# Side-chain changes in a nanobody against an HPt domain protein

The target is an HPt domain-containing protein from Parapedobacter. Its site is a helical surface where nonpolar side chains lie among glutamates and other polar residues.

Target sequence: MSNINFEQANMDYLVDLSGGNTQLIKEILQLFVKQTPPDMELLATYIQQEDWENVYRQAHHIKPTLAYVGANGMREELQVIESIAKNRQGLDSITEKFNALLPRLETLYGELNAYLRTID

Starting nanobody: EVQLVESGGGVVQPGGSLRLSCAASTLLFFLYNLYWYRQAAGIERELIASISYRGNTNYVDSVKGRFTISRDNSENTMYLQMNSLRAEDTGLYYCAAGYPIVESPGERKPVYWGQGTLVTVSS

Predicted starting complex, target first:
Amino acid sequence: MSNINFEQANMDYLVDLSGGNTQLIKEILQLFVKQTPPDMELLATYIQQEDWENVYRQAHHIKPTLAYVGANGMREELQVIESIAKNRQGLDSITEKFNALLPRLETLYGELNAYLRTID
Amino acid sequence: EVQLVESGGGVVQPGGSLRLSCAASTLLFFLYNLYWYRQAAGIERELIASISYRGNTNYVDSVKGRFTISRDNSENTMYLQMNSLRAEDTGLYYCAAGYPIVESPGERKPVYWGQGTLVTVSS
């Protein structure tokens, strides 16, 4: 019935993990939507402070949450940010890479909210 | 898509006050740096006030002490309180939003813009 054209999300993993349990899927998505923006805010703050150790740790913290919603492109960009901060190589590119995630996160949220409406 | 909508413009006499609002359609409002620009007839749009995602404010000299920028992240709304208005404050006022991390000095560009609200200060 309701098909969403996903650009950023892929719900296959969550559907498989949950055994199709709609309530569990809903709870995981609601937690993701609630927690990811503050997590990204903290990452932005560490980047602006040039606190590369905490940039590394924070990017590492966020990556698995993106995997749960199948946002593999965004996860790969966070992996790049994590590696740049860990190795201190390519630091000039971190701001551009981080800022590029924000419109993708806007798209991801729209997709997840639309999906949530289909399983009510 | 992020949408910004200004309101609160109007006609006011010199010395009067107006409060502008900018409502945003995004769950990520608190991540954006926010700006007020104004454009007088025949002049380039100029930045007049900014408030960072962390709440730090900046003003151009011509409005400092008279205008106050603020944000309410729970209502996804930015405000500009304009006091002691003067004829030279007449123009279109735009709200704008940009990414949280500021690039190196000399490069800053909002990525989302409102449609503008007209402020007219006249006797």

Every structure and every effect on binding described here comes from computation, not experiment. Each variant makes one change to the incumbent, the best design so far. Numbering is sequential along each chain and follows no antibody scheme.

## Tyr99→Ala

The binder's Tyr99, in CDR3, rests against the target's Asn99, Leu102 and Pro103. Does Tyr99→Ala hurt binding?

Yes, it is predicted to. No reliable bound arrangement emerges, probably because a methyl group cannot cover the surface that the ring does.

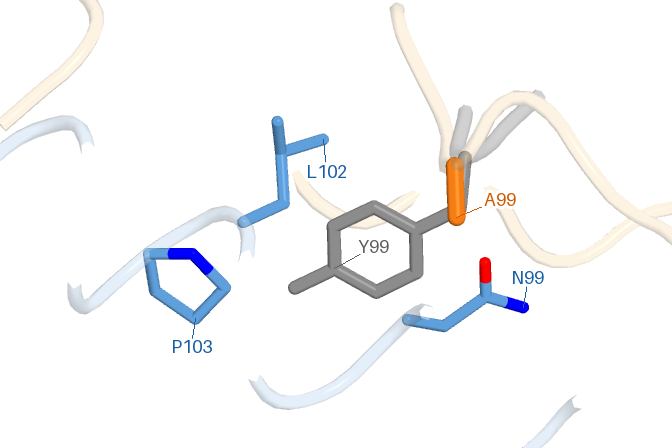
Tyr99→Ala, with the old side chain gray, the new one orange, and target residues Asn99, Leu102 and Pro103 blue. Here and below, any dashes link polar atoms that lie close in one sampled model; the text goes by what most predictions agree on, which may be fewer bonds.

## Tyr53→Val

In CDR2, Tyr53 touches the target's Glu41 and hydrogen-bonds to Thr45, including its backbone. Is the nanobody a worse binder after Tyr53→Val?

Yes, its computed binding is worse, and its placement becomes uncertain. Valine is short and has no hydroxyl, so it presumably forfeits those bonds.

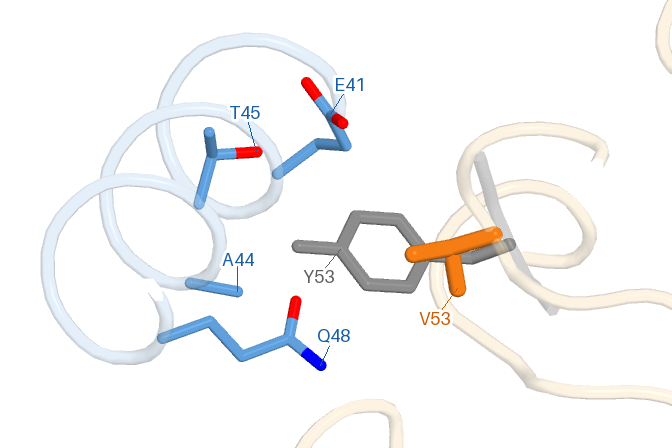
Tyr53→Val beside target residues Glu41, Ala44, Thr45 and Gln48.

## Leu28→Pro

Leu28, in CDR1, nestles among the target's Pro37, Leu105, Glu106 and Tyr109. Does the Leu28→Pro variant bind less well than the incumbent?

Yes, less well by prediction, with no dependable pose. Proline likely fits this hollow poorly and may also bend the loop.

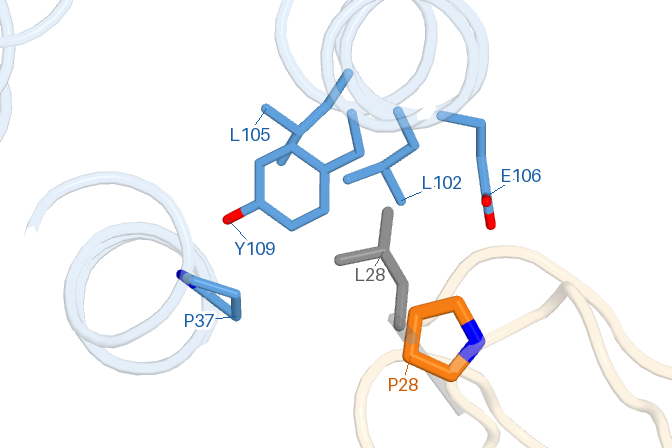
Leu28→Pro, laid onto the incumbent's pose, with target residues Pro37, Leu105, Glu106 and Tyr109.

## Leu27→Ile

The neighboring binder residue, Leu27, leans on the target's Tyr109. Would the Leu27→Ile variant be preferred over the incumbent?

No; neither is predicted to bind better, so leucine stays. Isoleucine keeps the Tyr109 contact, suggesting that either nonpolar shape serves. Elsewhere, the binder's Val102 gains a backbone hydrogen bond to target Gln48, while its Glu103 leaves target Thr95.

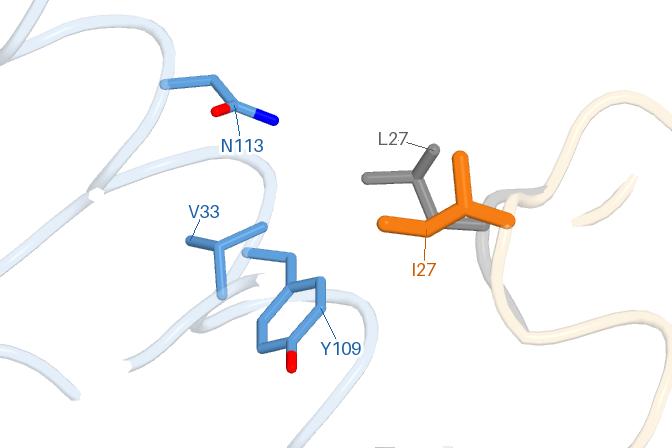
Leu27→Ile near target residues Val33, Tyr109 and Asn113.

## Tyr99→Thr

Tyr99→Thr puts a small polar side chain where the binder's ring meets target Asn99, Leu102 and Pro103. We need a binder at least as good as the incumbent. Does this one clear that bar?

No, its predicted binding falls short, and it cannot be placed with confidence. A hydroxyl without the ring apparently does not suffice.

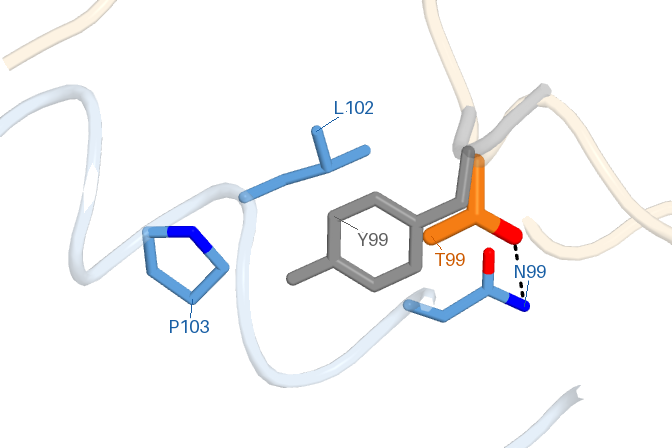
Tyr99→Thr with target residues Asn99, Leu102 and Pro103.

## Ile101→Arg

Ile101, in CDR3, sits among the target's Ala44, Ile47, Thr95 and Phe98, and its backbone hydrogen-bonds to Asn99. Does Ile101→Arg hurt binding?

Yes, modelled binding suffers, and no trustworthy pose remains. A long, charged side chain is probably costly to bury in this largely nonpolar pocket.

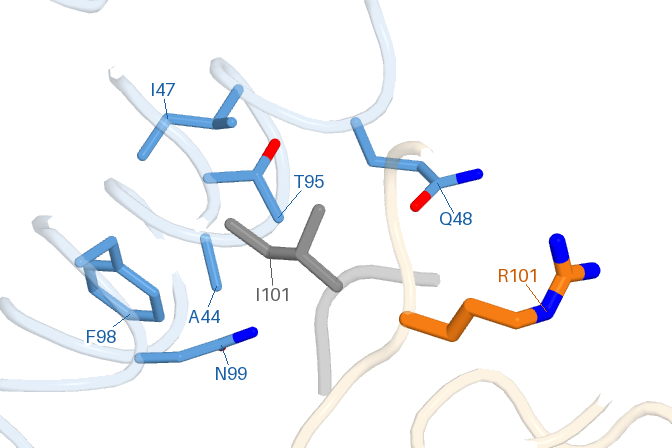
Ile101→Arg among target residues Ala44, Ile47, Thr95, Phe98 and Asn99.

## Arg54→Met

Arg54, in CDR2, only grazes the target's Thr45 and Gln49. Is the nanobody a worse binder after Arg54→Met?

No, it is expected to bind about the same, and arginine stays. Methionine merely brushes Thr45, so charge seems to matter little at this edge.

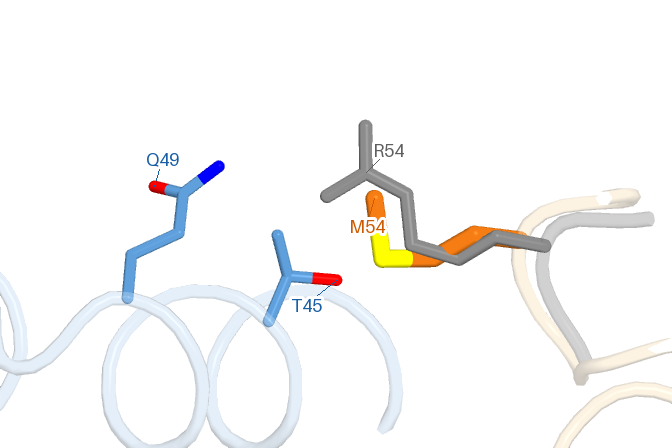
Arg54→Met beside target residues Thr45 and Gln49.

## Glu103→Lys

The binder's Glu103, in CDR3, lies against the target's Thr95. Does the charge-reversed Glu103→Lys variant bind less well than the incumbent?

No, it is predicted to bind better and becomes the incumbent. Lysine holds no persistent contact in this variant, so contacts do not explain the gain. One possibility is a better charge match with the target's nearby Asp92.

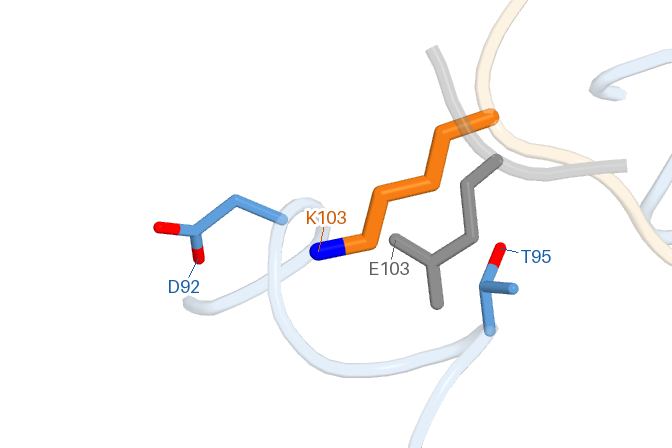
Glu103→Lys with target residues Asp92 and Thr95.

## Thr26→Arg

Thr26, in CDR1, hydrogen-bonds to the target's Glu106. Would the Thr26→Arg variant be preferred for engaging the target?

No, the incumbent is predicted to bind far better. The variant has no convincing pose. Although arginine can pair with glutamate, it may be too long for a spacing that suits threonine.

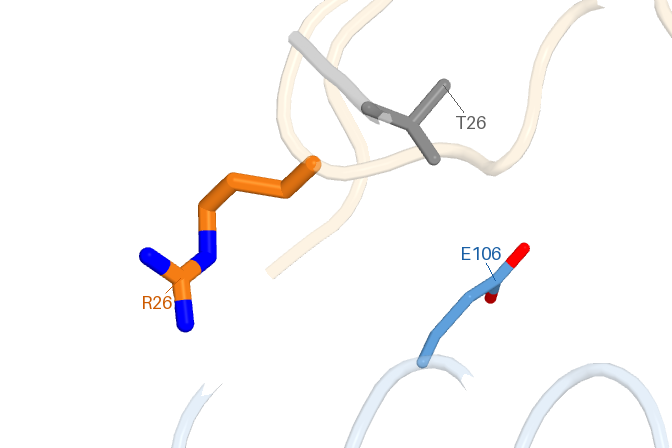
Thr26→Arg beside target residue Glu106.

## Tyr32→Asp

Tyr32, also in CDR1, hydrogen-bonds to the same target Glu106. Does the Tyr32→Asp variant at least match the incumbent?

No, its computed binding falls far short, and its position is unresolved. The likely cause is that a hydrogen-bond donor gives way to a short acid that repels the glutamate.

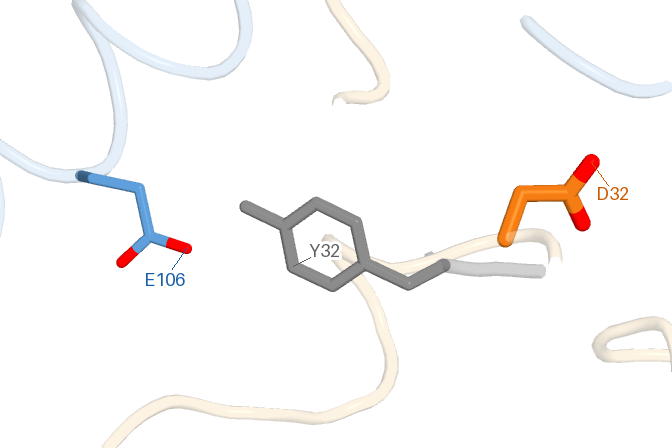
Tyr32→Asp, laid onto the incumbent's pose, with target residue Glu106.

## Tyr99→His

Tyr99→His offers a different aromatic ring where the binder's tyrosine covers target Asn99, Leu102 and Pro103. Does this hurt binding?

Yes, the predicted loss is large. Histidine keeps Asn99 and Leu102 but loses Pro103. Together with alanine and threonine, it suggests that this patch needs tyrosine's broad ring.

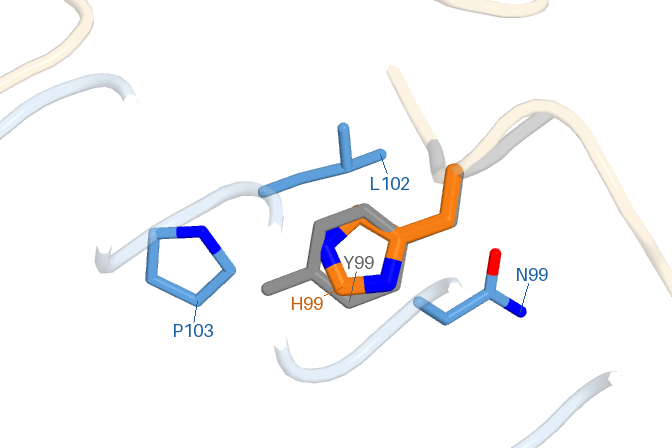
Tyr99→His against target residues Asn99, Leu102 and Pro103.

## Leu28→Asp

Consider again the binder's Leu28, surrounded by target Pro37, Leu105, Glu106 and Tyr109. Is the nanobody a worse binder after Leu28→Asp?

Yes, far worse by prediction, and no credible complex results. Aspartate branches much as leucine does, but it would bury a negative charge beside Glu106, which probably explains the loss.

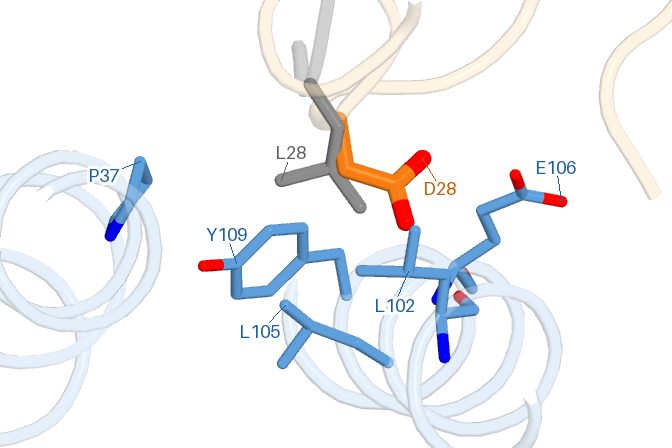
Leu28→Asp among target residues Pro37, Leu105, Glu106 and Tyr109.

## Phe30→His

Phe30, in CDR1, lies across the target's Pro37, Pro38 and Glu41. Does the Phe30→His variant bind less well than the incumbent?

No, its modelled binding is better, and the change is carried forward. Histidine touches Pro37 and Glu41 but gives up Pro38. The contacts alone do not account for this result; a smaller side chain may simply sit more comfortably.

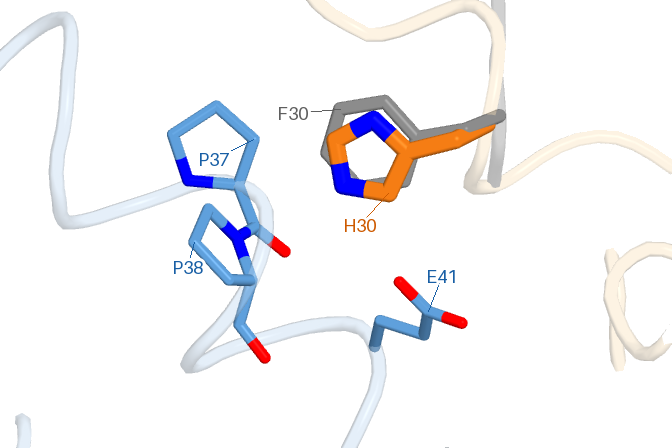
Phe30→His with target residues Pro37, Pro38 and Glu41.

## Tyr53→Leu

In the incumbent, Tyr53 touches target Glu41 and Ala44 and hydrogen-bonds to Thr45. Would the Tyr53→Leu variant be preferred?

No, the incumbent is expected to bind better. Leucine retains only Glu41, and as with valine, the missing hydrogen bonds are the likely cost. Packing also shifts elsewhere: the binder's Tyr99 loses target Leu102 and Pro103, its Pro100 trades target Ala44 for Phe98, and its Leu31 and Tyr32 reach target Leu102.

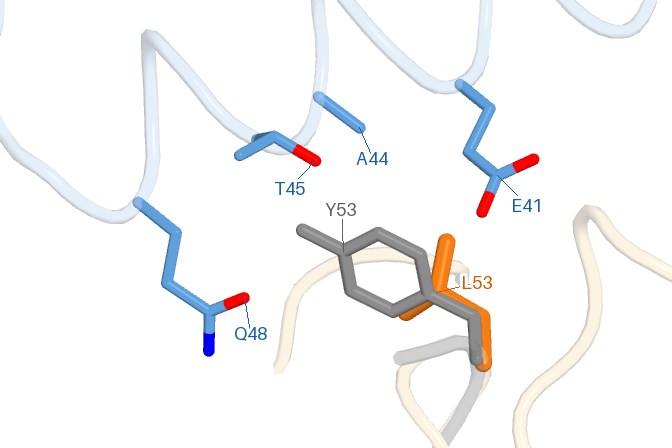
Tyr53→Leu near target residues Glu41, Ala44, Thr45 and Gln48.

## Leu31→Ser

Leu31, in CDR1, presses against the target's Met40 and Glu41. With the incumbent as the bar, does the Leu31→Ser variant clear it?

No, its predicted binding falls far below it. Serine only skims target Pro37 and Glu41, and seems too small and polar to replace leucine against Met40.

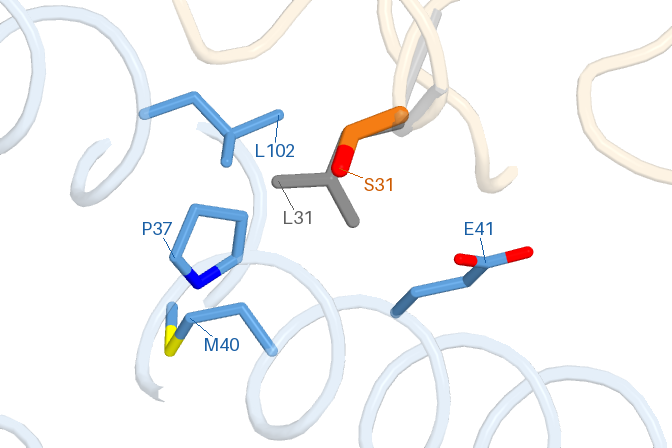
Leu31→Ser with target residues Pro37, Met40, Glu41 and Leu102.

## His30→Ile

The binder's His30 contacts target Pro37 and Glu41. Does His30→Ile, which swaps the ring for a branched hydrocarbon, hurt binding?

No, it is predicted to help, and this variant becomes the incumbent. Isoleucine keeps both contacts and regains Pro38. Phenylalanine touches the same residues, so the advantage plausibly lies in how a compact side chain fits against the prolines.

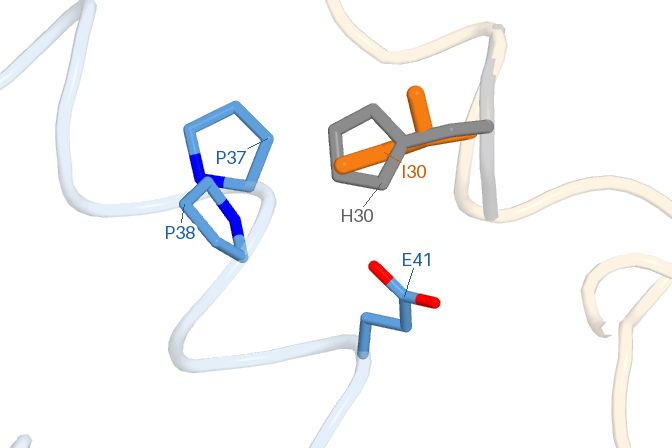
His30→Ile against target residues Pro37, Pro38 and Glu41.

## Leu28→Trp

Leu28→Trp enlarges the binder side chain lodged among target Pro37, Leu105, Glu106 and Tyr109. Does this variant bind less well than the incumbent?

Yes, far less well by prediction. Tryptophan adds a contact with target Thr36 and a hydrogen bond to the Leu105 backbone, but loses Tyr109. The binder's Leu27, Leu31 and Pro100 also gain target Val33, Leu102 and Phe98, respectively. Added contacts need not mean a better fit, and the bulky ring may strain a hollow suited to leucine.

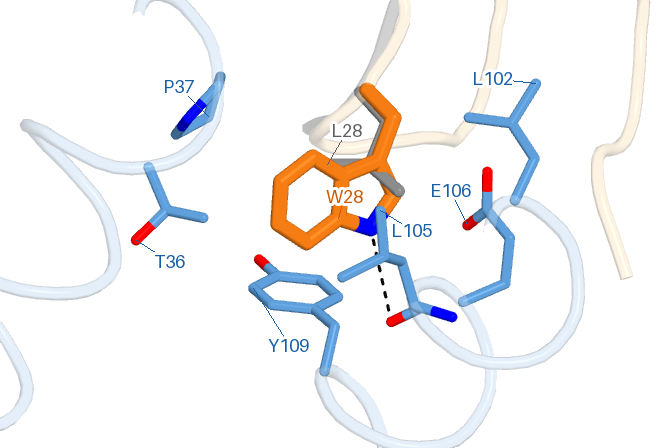
Leu28→Trp among target residues Thr36, Pro37, Leu105, Glu106 and Tyr109.

## What the target asks of a binder

The best design carries Glu103→Lys and Phe30→Ile, the latter by way of histidine. It is predicted to bind far better than the start. In its confidently modelled interface, the binder's Lys103 does touch target Thr95.

Final nanobody: EVQLVESGGGVVQPGGSLRLSCAASTLLFILYNLYWYRQAAGIERELIASISYRGNTNYVDSVKGRFTISRDNSENTMYLQMNSLRAEDTGLYYCAAGYPIVKSPGERKPVYWGQGTLVTVSS

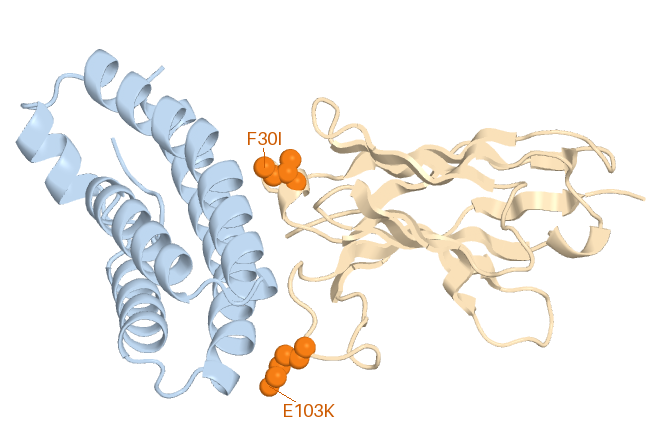
The final complex, with the target pale blue, the binder pale orange, and the changed side chains Ile30 and Lys103 as orange spheres.

The predictions favor nonpolar binder side chains of well-matched size: Leu28 between target Pro37 and Tyr109, Ile30 on the prolines, Leu31 on Met40, and Ile101 beside Ile47 and Phe98. They also favor the broad ring of Tyr99, hydrogen bonds from Thr26 and Tyr32 to target Glu106, and those from Tyr53 to target Thr45.

At the rim, binder positions 27 and 54 tolerate the replacements tried, and position 103 does better with lysine than glutamate. The predictions argue against shrinking the tyrosines or Leu31, placing a charge at positions 26, 28, 32 or 101, and putting proline or tryptophan in place of Leu28.